# Mutations in a minibinder against Protein yippee-like

Target, eukaryotic Protein yippee-like: MGRLFVLTLEGKIYSCKHCGTHLALSENIVSKSFHCKHGKAYLFSKVVNVTSGEIENRMMMTGMHTVADIFCVCCGSIVGWKYETAHEKSQKYKEGKSVLERFKITGPDGSHYWASHDTHVAGSDADDV

Starting binder: GGPGGGAYARYRRRRRRQVRRYIRMAQESLRETRADPEMQHNEYYALNVYMWRLTIRQLREELRQL

Co-folded model of the target and the binder:
């Protein structure tokens, strides 16, 4: 059971910006309108080729959640977080889904996100808006 | 004011500013979702629109109580 399984995806792929490992498909985007400290983040219904860090409580714009940071399995770069639980009933749709920080990934057309340009919300220390 | 009154007033003012900011962010998120052709054809489109509208409504209600 010791083999590292790295999946190769087909379609419109989001990849780790550092090493190019495939992380998610565009078809699995739930929302493009989430935020992290560094700008935009995308919520995906499925993310592959990541490992999880420790589960921790995190207060977000929409209330208390428990989450774990997620890391690219190939290079170890932190790429986002996974929702374990949401305390608010209206937020439970996030459970089991993962956020990828747009600044940490390359889109299917090779595009890079310019985190500090025009969508960075200064003064928002939120969260998953 | 009364015991704790000054601290609560400062909290209320800060929270009102934060809530107004969150409303603007959620409104932008809703606009971006509606304008994005990829999201318009996404199976989660209706969920996204519903959740942002709900978030805005909840934030506005909190603002009224502050």
């Amino acid at each position: 059971m010791g083999r590292l399984f790295v999946l190769t995806l087909e379609g419109k792929i989001y990849s780790c910006k550092h090493c190019g490992t495939h992380l998610a498909l565009s078809e699995n985007i739930v929302s493009k309108s989430f935020h992290c400290k560094h700008g935009k983040a995308y919520l995906f219904s499925k993310v592959v080729n990541v490992t999880s860090g420790e589960i921790e409580n995190r207060m977000m714009m929409t209330g208390m959640h428990t989450v774990a940071d997620i890391f690219c399995v190939c290079c170890g770069s932190i790429v986002g977080w996974k929702y374990e639980t949401a305390h608010e009933k209206s937020q439970k749709y996030k459970e089991g889904k993962s956020v990828l920080e747009r600044f940490k990934i390359t889109g299917p057309d090779g595009s890079h996100y310019w985190a500090s340009h025009d969508t960075h919300v200064a003064g928002s220390d939120a969260d998953d808006v | 004011g009364g015991p704790g009154g000054g601290a609560y007033a400062r909290y209320r003012r800060r929270r009102r500013r934060q809530v107004r900011r969150y409303i603007r962010m959620a409104q932008e998120s809703l606009r971006e979702t509606r304008a994005d052709p990829e999201m318009q054809h996404n199976e989660y489109y209706a969920l996204n629109v519903y959740m942002w509208r709900l978030t805005i409504r909840q934030l506005r209600e909190e603002l009224r109580q502050l």

All structures and outcomes described here were predicted by computation, and none was measured experimentally.

## Contacts around target I29 to K32

Design 1 introduced N42->R and N48->Y into the starting binder, the initial template. N42 had hydrogen-bonded to the target's I29 backbone, and N48 to its V30 backbone and S31. Predicted binding was greatly reduced. The complex could not be modelled reliably, so the loss could not be traced to a particular contact or mutation.

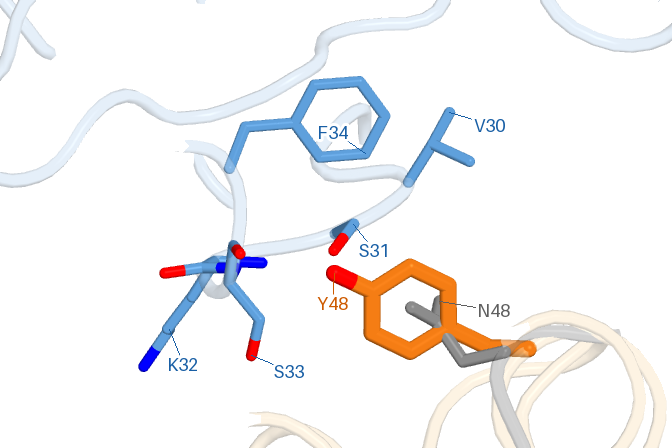
N48->Y overlaid on the template's pose near target V30 to F34, with the old side chain gray, the new one orange and target residues blue. The close-ups each come from a single predicted structure, whose polar contacts are dashed; the text counts only contacts that most of the models share.

Design 2 carried Y44->A, in a binder loop where the tyrosine had rested against target V30 and S45. The mutation was predicted to be harmful. Alanine kept only the V30 contact, and binder L47 left target Y93. Gains elsewhere apparently did not make up for the missing ring.

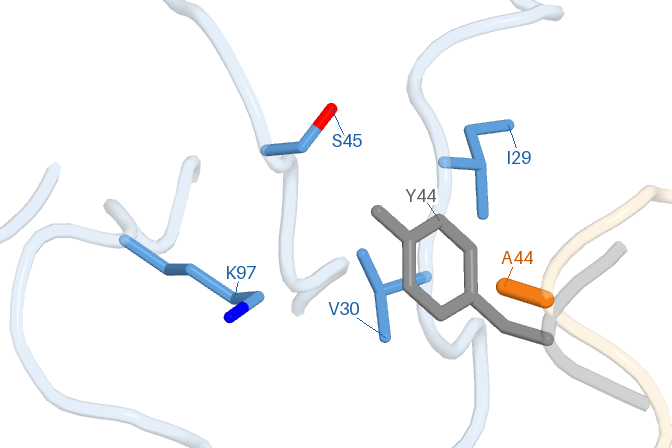
Y44->A beside target V30, S45 and K97.

In design 3, E38->L replaced a helix 2 glutamate that had formed a salt bridge with target K32. This was predicted to diminish binding. Leucine only grazed the lysine, suggesting that the charge pair mattered more than a new one between binder E28 and target K40.

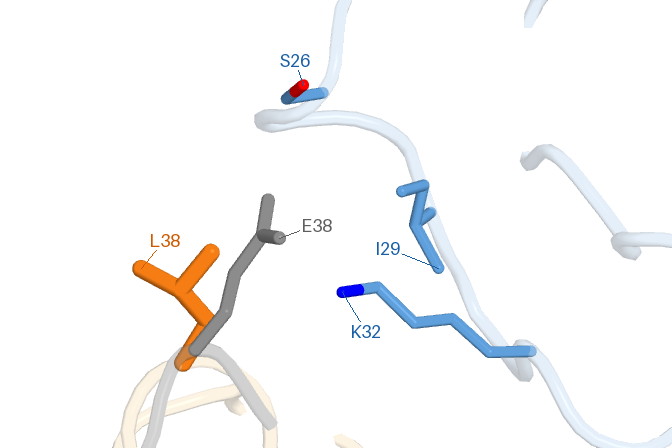
E38->L near target I29 and K32.

Design 4 combined N42->D and Y44->R, at loop positions that had contacted target I29, V30 and S45. The pair was predicted to be strongly deleterious. No dependable binding arrangement emerged, although design 2 suggested that removing the aromatic ring contributed.

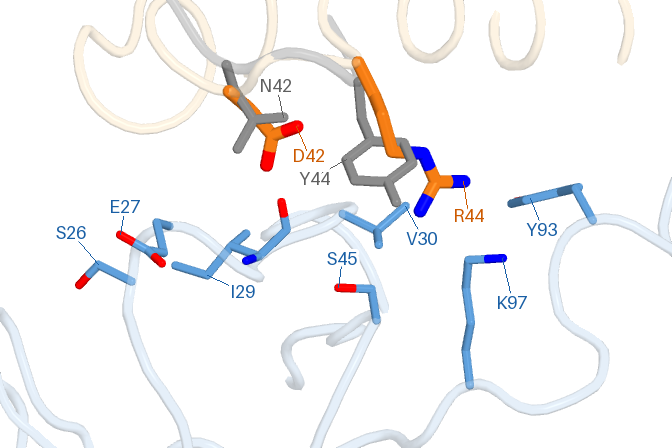
N42->D and Y44->R overlaid on the template's pose near target I29, V30 and S45.

## Helix 3 and the edge of helix 1

Design 5 placed Q58->K in helix 3, where glutamine had brushed target S90. The mutation was predicted to boost binding, and this design became the template. Lysine hydrogen-bonded to S90, and its positive charge may also have suited nearby target E88.

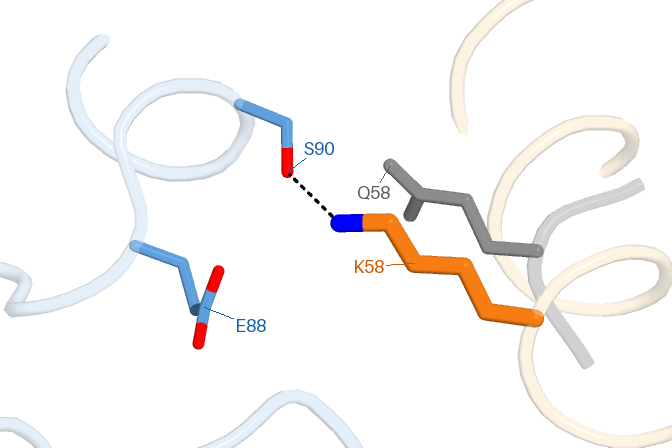
Q58->K beside target E88 and S90.

Design 6 paired R21->Q in helix 1 with L47->W in helix 3. R21 had lacked a stable target partner, while L47 had leaned on target Y93. Predicted binding was reduced. Q21 skimmed target V121 and A122, and W47 still met Y93. The contacts did not explain the loss, though tryptophan may have been too bulky.

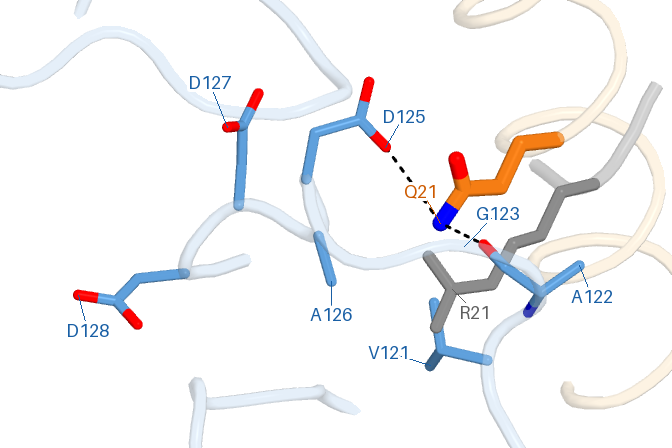
R21->Q near target V121, A122 and D125 to D128.

## The polar network around target S33

Design 7 contained P3->M, at a loop position without lasting target contact, and M39->Q in helix 2, where methionine had lain against target K32. Together they were predicted to be beneficial, and both entered the template. Q39 kept that packing and added hydrogen bonds to the target's K32 backbone and S33, while neighboring bonds rearranged. M3 remained unengaged, making the glutamine amide the likelier cause, although it was not tested alone.

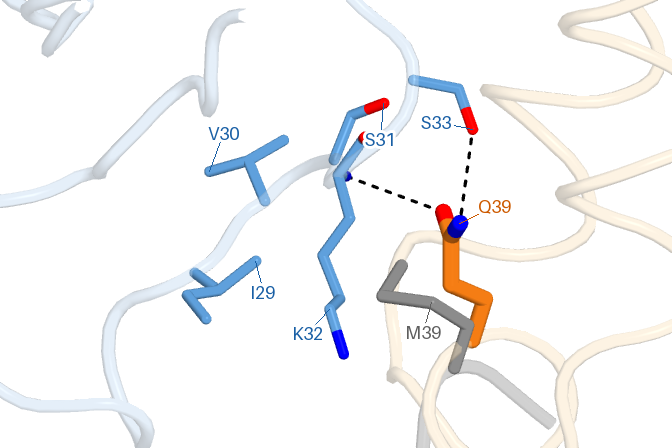
M39->Q beside target I29 to S33.

In design 8, S29->N altered a helix 1 serine that had hydrogen-bonded to the target's S33 backbone and H35. It was predicted to diminish binding sharply. Asparagine still bonded to S33 but not to H35, and binder E32 lost its own bond to target S33. The larger side chain probably disturbed a closely fitted network.

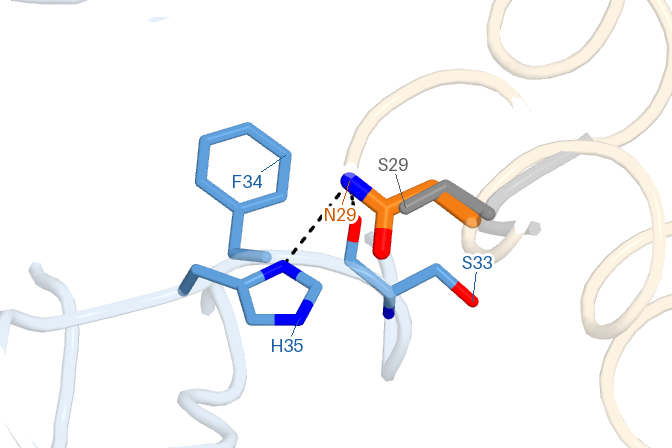
S29->N beside target S33, F34 and H35.

Design 9 introduced Q39->Y and N42->H. Q39 had bonded to target K32 and S33, and N42 to the backbone of target I29 and V30. The combination was predicted to be very harmful. Y39 shifted to V30, H42 kept only the I29 bond, and binder D36 and E38 lost their salt bridges to target K32. Disengagement from that lysine plausibly explained much of the loss.

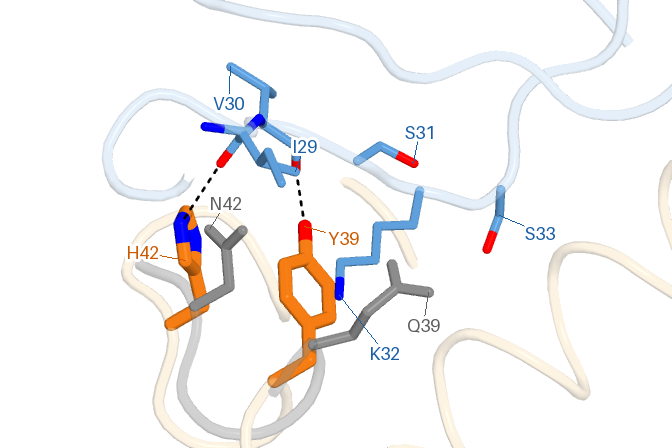
Q39->Y and N42->H along target I29 to S33.

## Helix 1 from target M61 to K40

Design 10 combined Y22->W and L47->A. Y22 had touched target M61 and hydrogen-bonded to target D127, while L47 had contacted target Y93. Predicted binding was improved, and the template took on both mutations. W22 retained only M61, and A47 still reached Y93. Binder N48 gained a hydrogen bond to target Y93, and binder Y50 and M51 met target S90 and F34, respectively, although some other contacts lapsed. The small alanine may have let helix 3 settle more favorably.

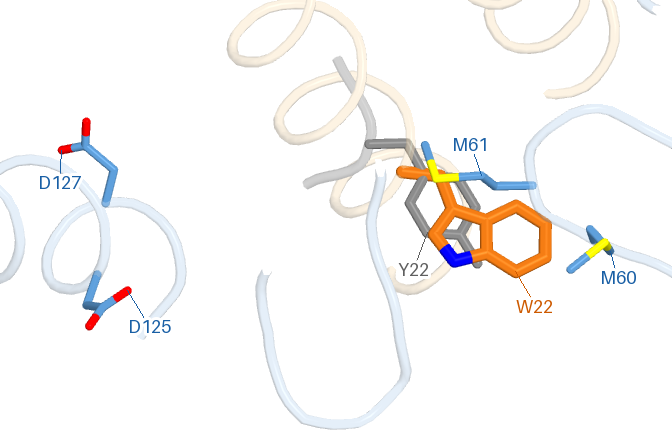
Y22->W near target M60, M61 and D127.

Design 11 reversed a charge with E28->R, where glutamate had made marginal contact with target K40. The change was predicted to be neutral and was not kept. Arginine found no consistent partner, suggesting that this position contributed little.

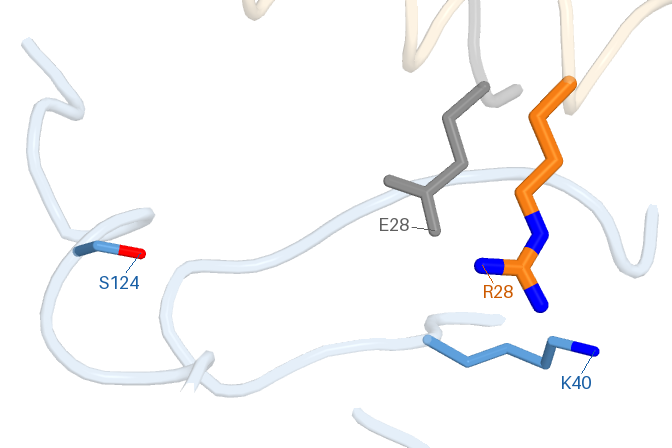
E28->R near target K40 and S124.

Design 12 joined S29->N with E32->N. S29 had bonded to target S33 and H35, and E32 to target S33 and, through a salt bridge, K40. The pair was predicted to be deleterious. N29 preserved the serine's contacts this time, but N32 lost the salt bridge and scarcely reached S33. As in design 8, weakened bonding from position 32 may have contributed.

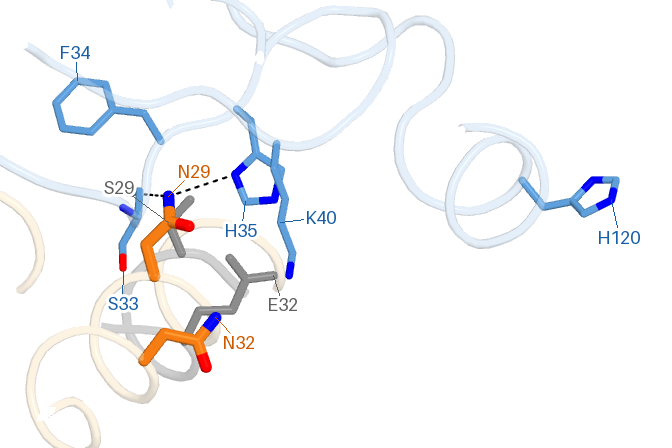
S29->N and E32->N near target S33, H35 and K40.

## Packing against target V30, S90 and M61

Design 13 carried Y44->F and Y50->H. Y44 had lain against target V30 and K97, and Y50 against target S90. Predicted binding was essentially unchanged, and the template was retained. F44 kept both contacts, whereas H50 hardly met S90. Taken with design 2, this suggested that position 44 needed the ring more than the hydroxyl.

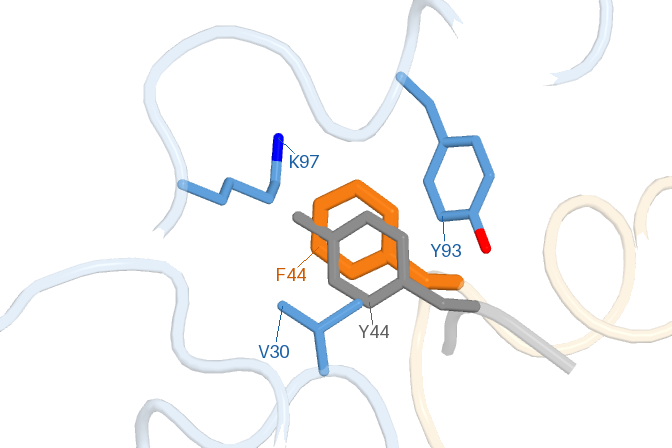
Y44->F among target V30, Y93 and K97.

In design 14, Y50->L alone replaced the tyrosine resting on target S90. It was predicted to be harmless but was not adopted. Leucine made no persistent target contact, and binder L54 also left S90, implying that this packing was dispensable.

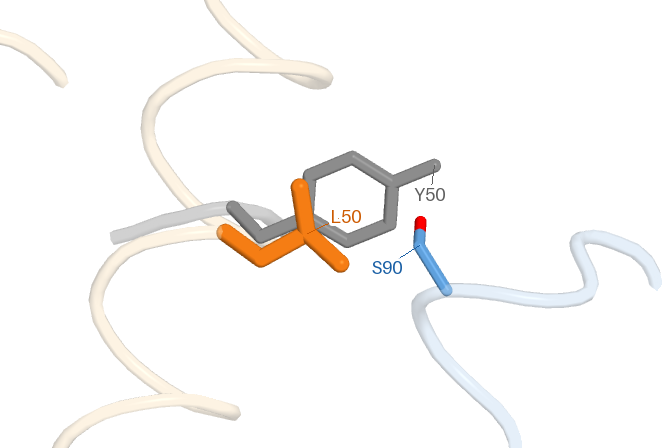
Y50->L near target S90.

Design 15 made the reversion W22->Y, where tryptophan had contacted target M61. This was predicted to be neutral, so W22 stayed. Tyrosine touched target M61 and D127, while the binder's M25 backbone lost its bond to target H35. Either ring apparently sufficed, pointing to L47->A as the main source of the gain in design 10.

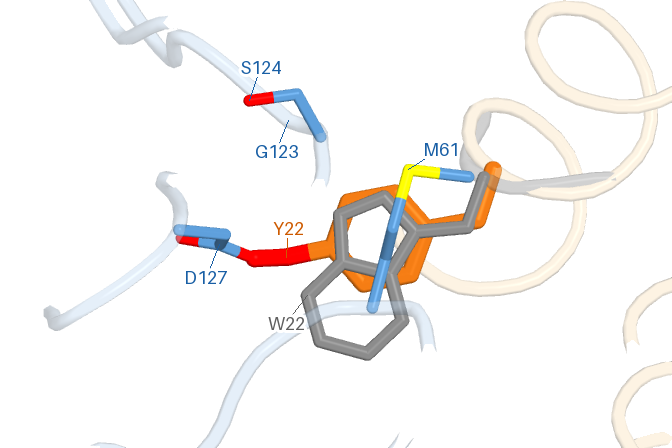
W22->Y near target M61 and D127, with the template overlaid on the new pose.

Design 16 put L54->S and T55->K into helix 3. L54 had contacted target S90, while T55 had touched target T62 and hydrogen-bonded to target Q91. Predicted binding was severely reduced. S54 made little contact, and K55 traded the Q91 bond for one to the target's M61 backbone. Binder M25 and W52 lost their packing against target M61 and T62, respectively. The long lysine may have displaced them, although neither mutation was isolated.

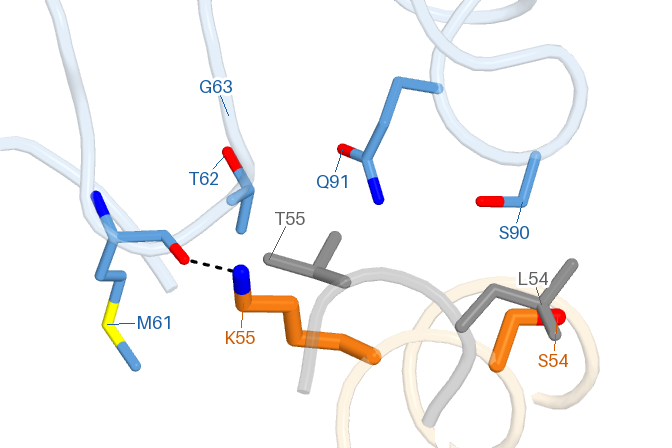
L54->S and T55->K near target M61, T62, S90 and Q91.

Design 17 combined W22->Y with L59->F. W22 had rested on target M61, which L59 had only grazed. The mutations were predicted to diminish binding. Both new rings met M61, but binder M25, W52 and L54 each lost a contact. Because the reversion alone had been neutral, phenylalanine was the likely cause, perhaps through crowding.

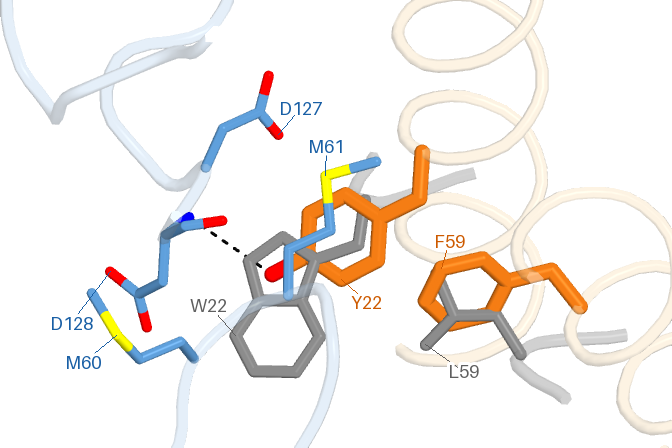
W22->Y and L59->F near target M60, M61 and D127.

Design 18 introduced N42->F and K58->R. N42 had bonded to the target's I29 backbone, and K58 had by then formed a salt bridge with target E88. Predicted binding was about unchanged, and neither mutation was kept. F42 lay across target I29, V30 and S31, while R58 bonded to the target's M61 backbone. The new contacts may have offset those surrendered.

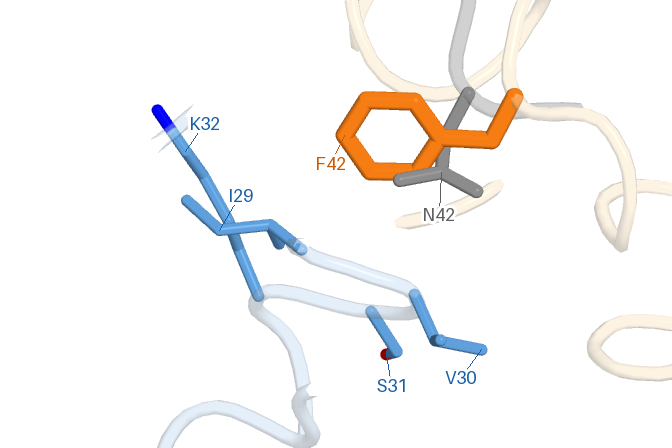
N42->F along target I29 to K32.

## The interface as a whole

Design 10 was the best overall, with predicted binding greatly improved over the start. It carried P3->M, Y22->W, M39->Q, L47->A and Q58->K.

Final binder: GGMGGGAYARYRRRRRRQVRRWIRMAQESLRETRADPEQQHNEYYAANVYMWRLTIRKLREELRQL

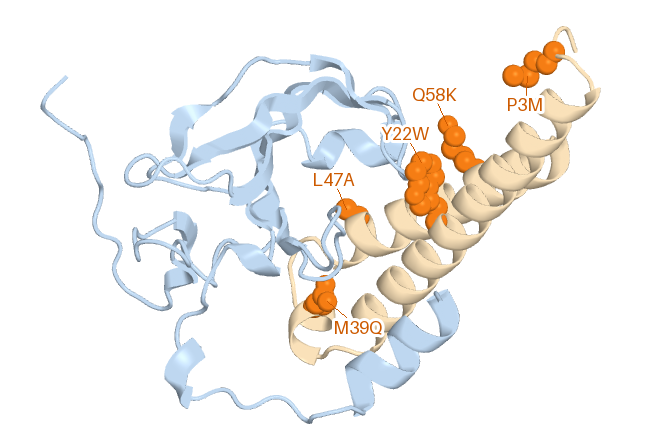
The final complex, with the target pale blue, the binder pale orange and side chains that differ from the start shown as orange spheres.

Along the target's I29 to K40 stretch, the predictions favored well-fitted polar side chains. These were a small serine at binder position 29, amides at 39 and 48 to bond with exposed backbone, and glutamates at 32 and 38 to pair with target K40 and K32. The evidence for positions 32, 39 and 48 came only from combined mutations.

Elsewhere, they favored an aromatic ring at binder position 44 against target V30, either tyrosine or tryptophan at 22 against target M61, and a small residue at 47 against target Y93. Helix 3 fared best with threonine at 55, between target T62 and Q91, and a basic residue at 58. Binder positions 28 and 50 tolerated substitution, and 42 accepted phenylalanine alongside R58.

The predictions argued against asparagine at binder position 29, removing the charge at 38 or the ring at 44, and adding bulk at 59. Less directly, they also disfavored large replacements at 39, 47, 48 and 55.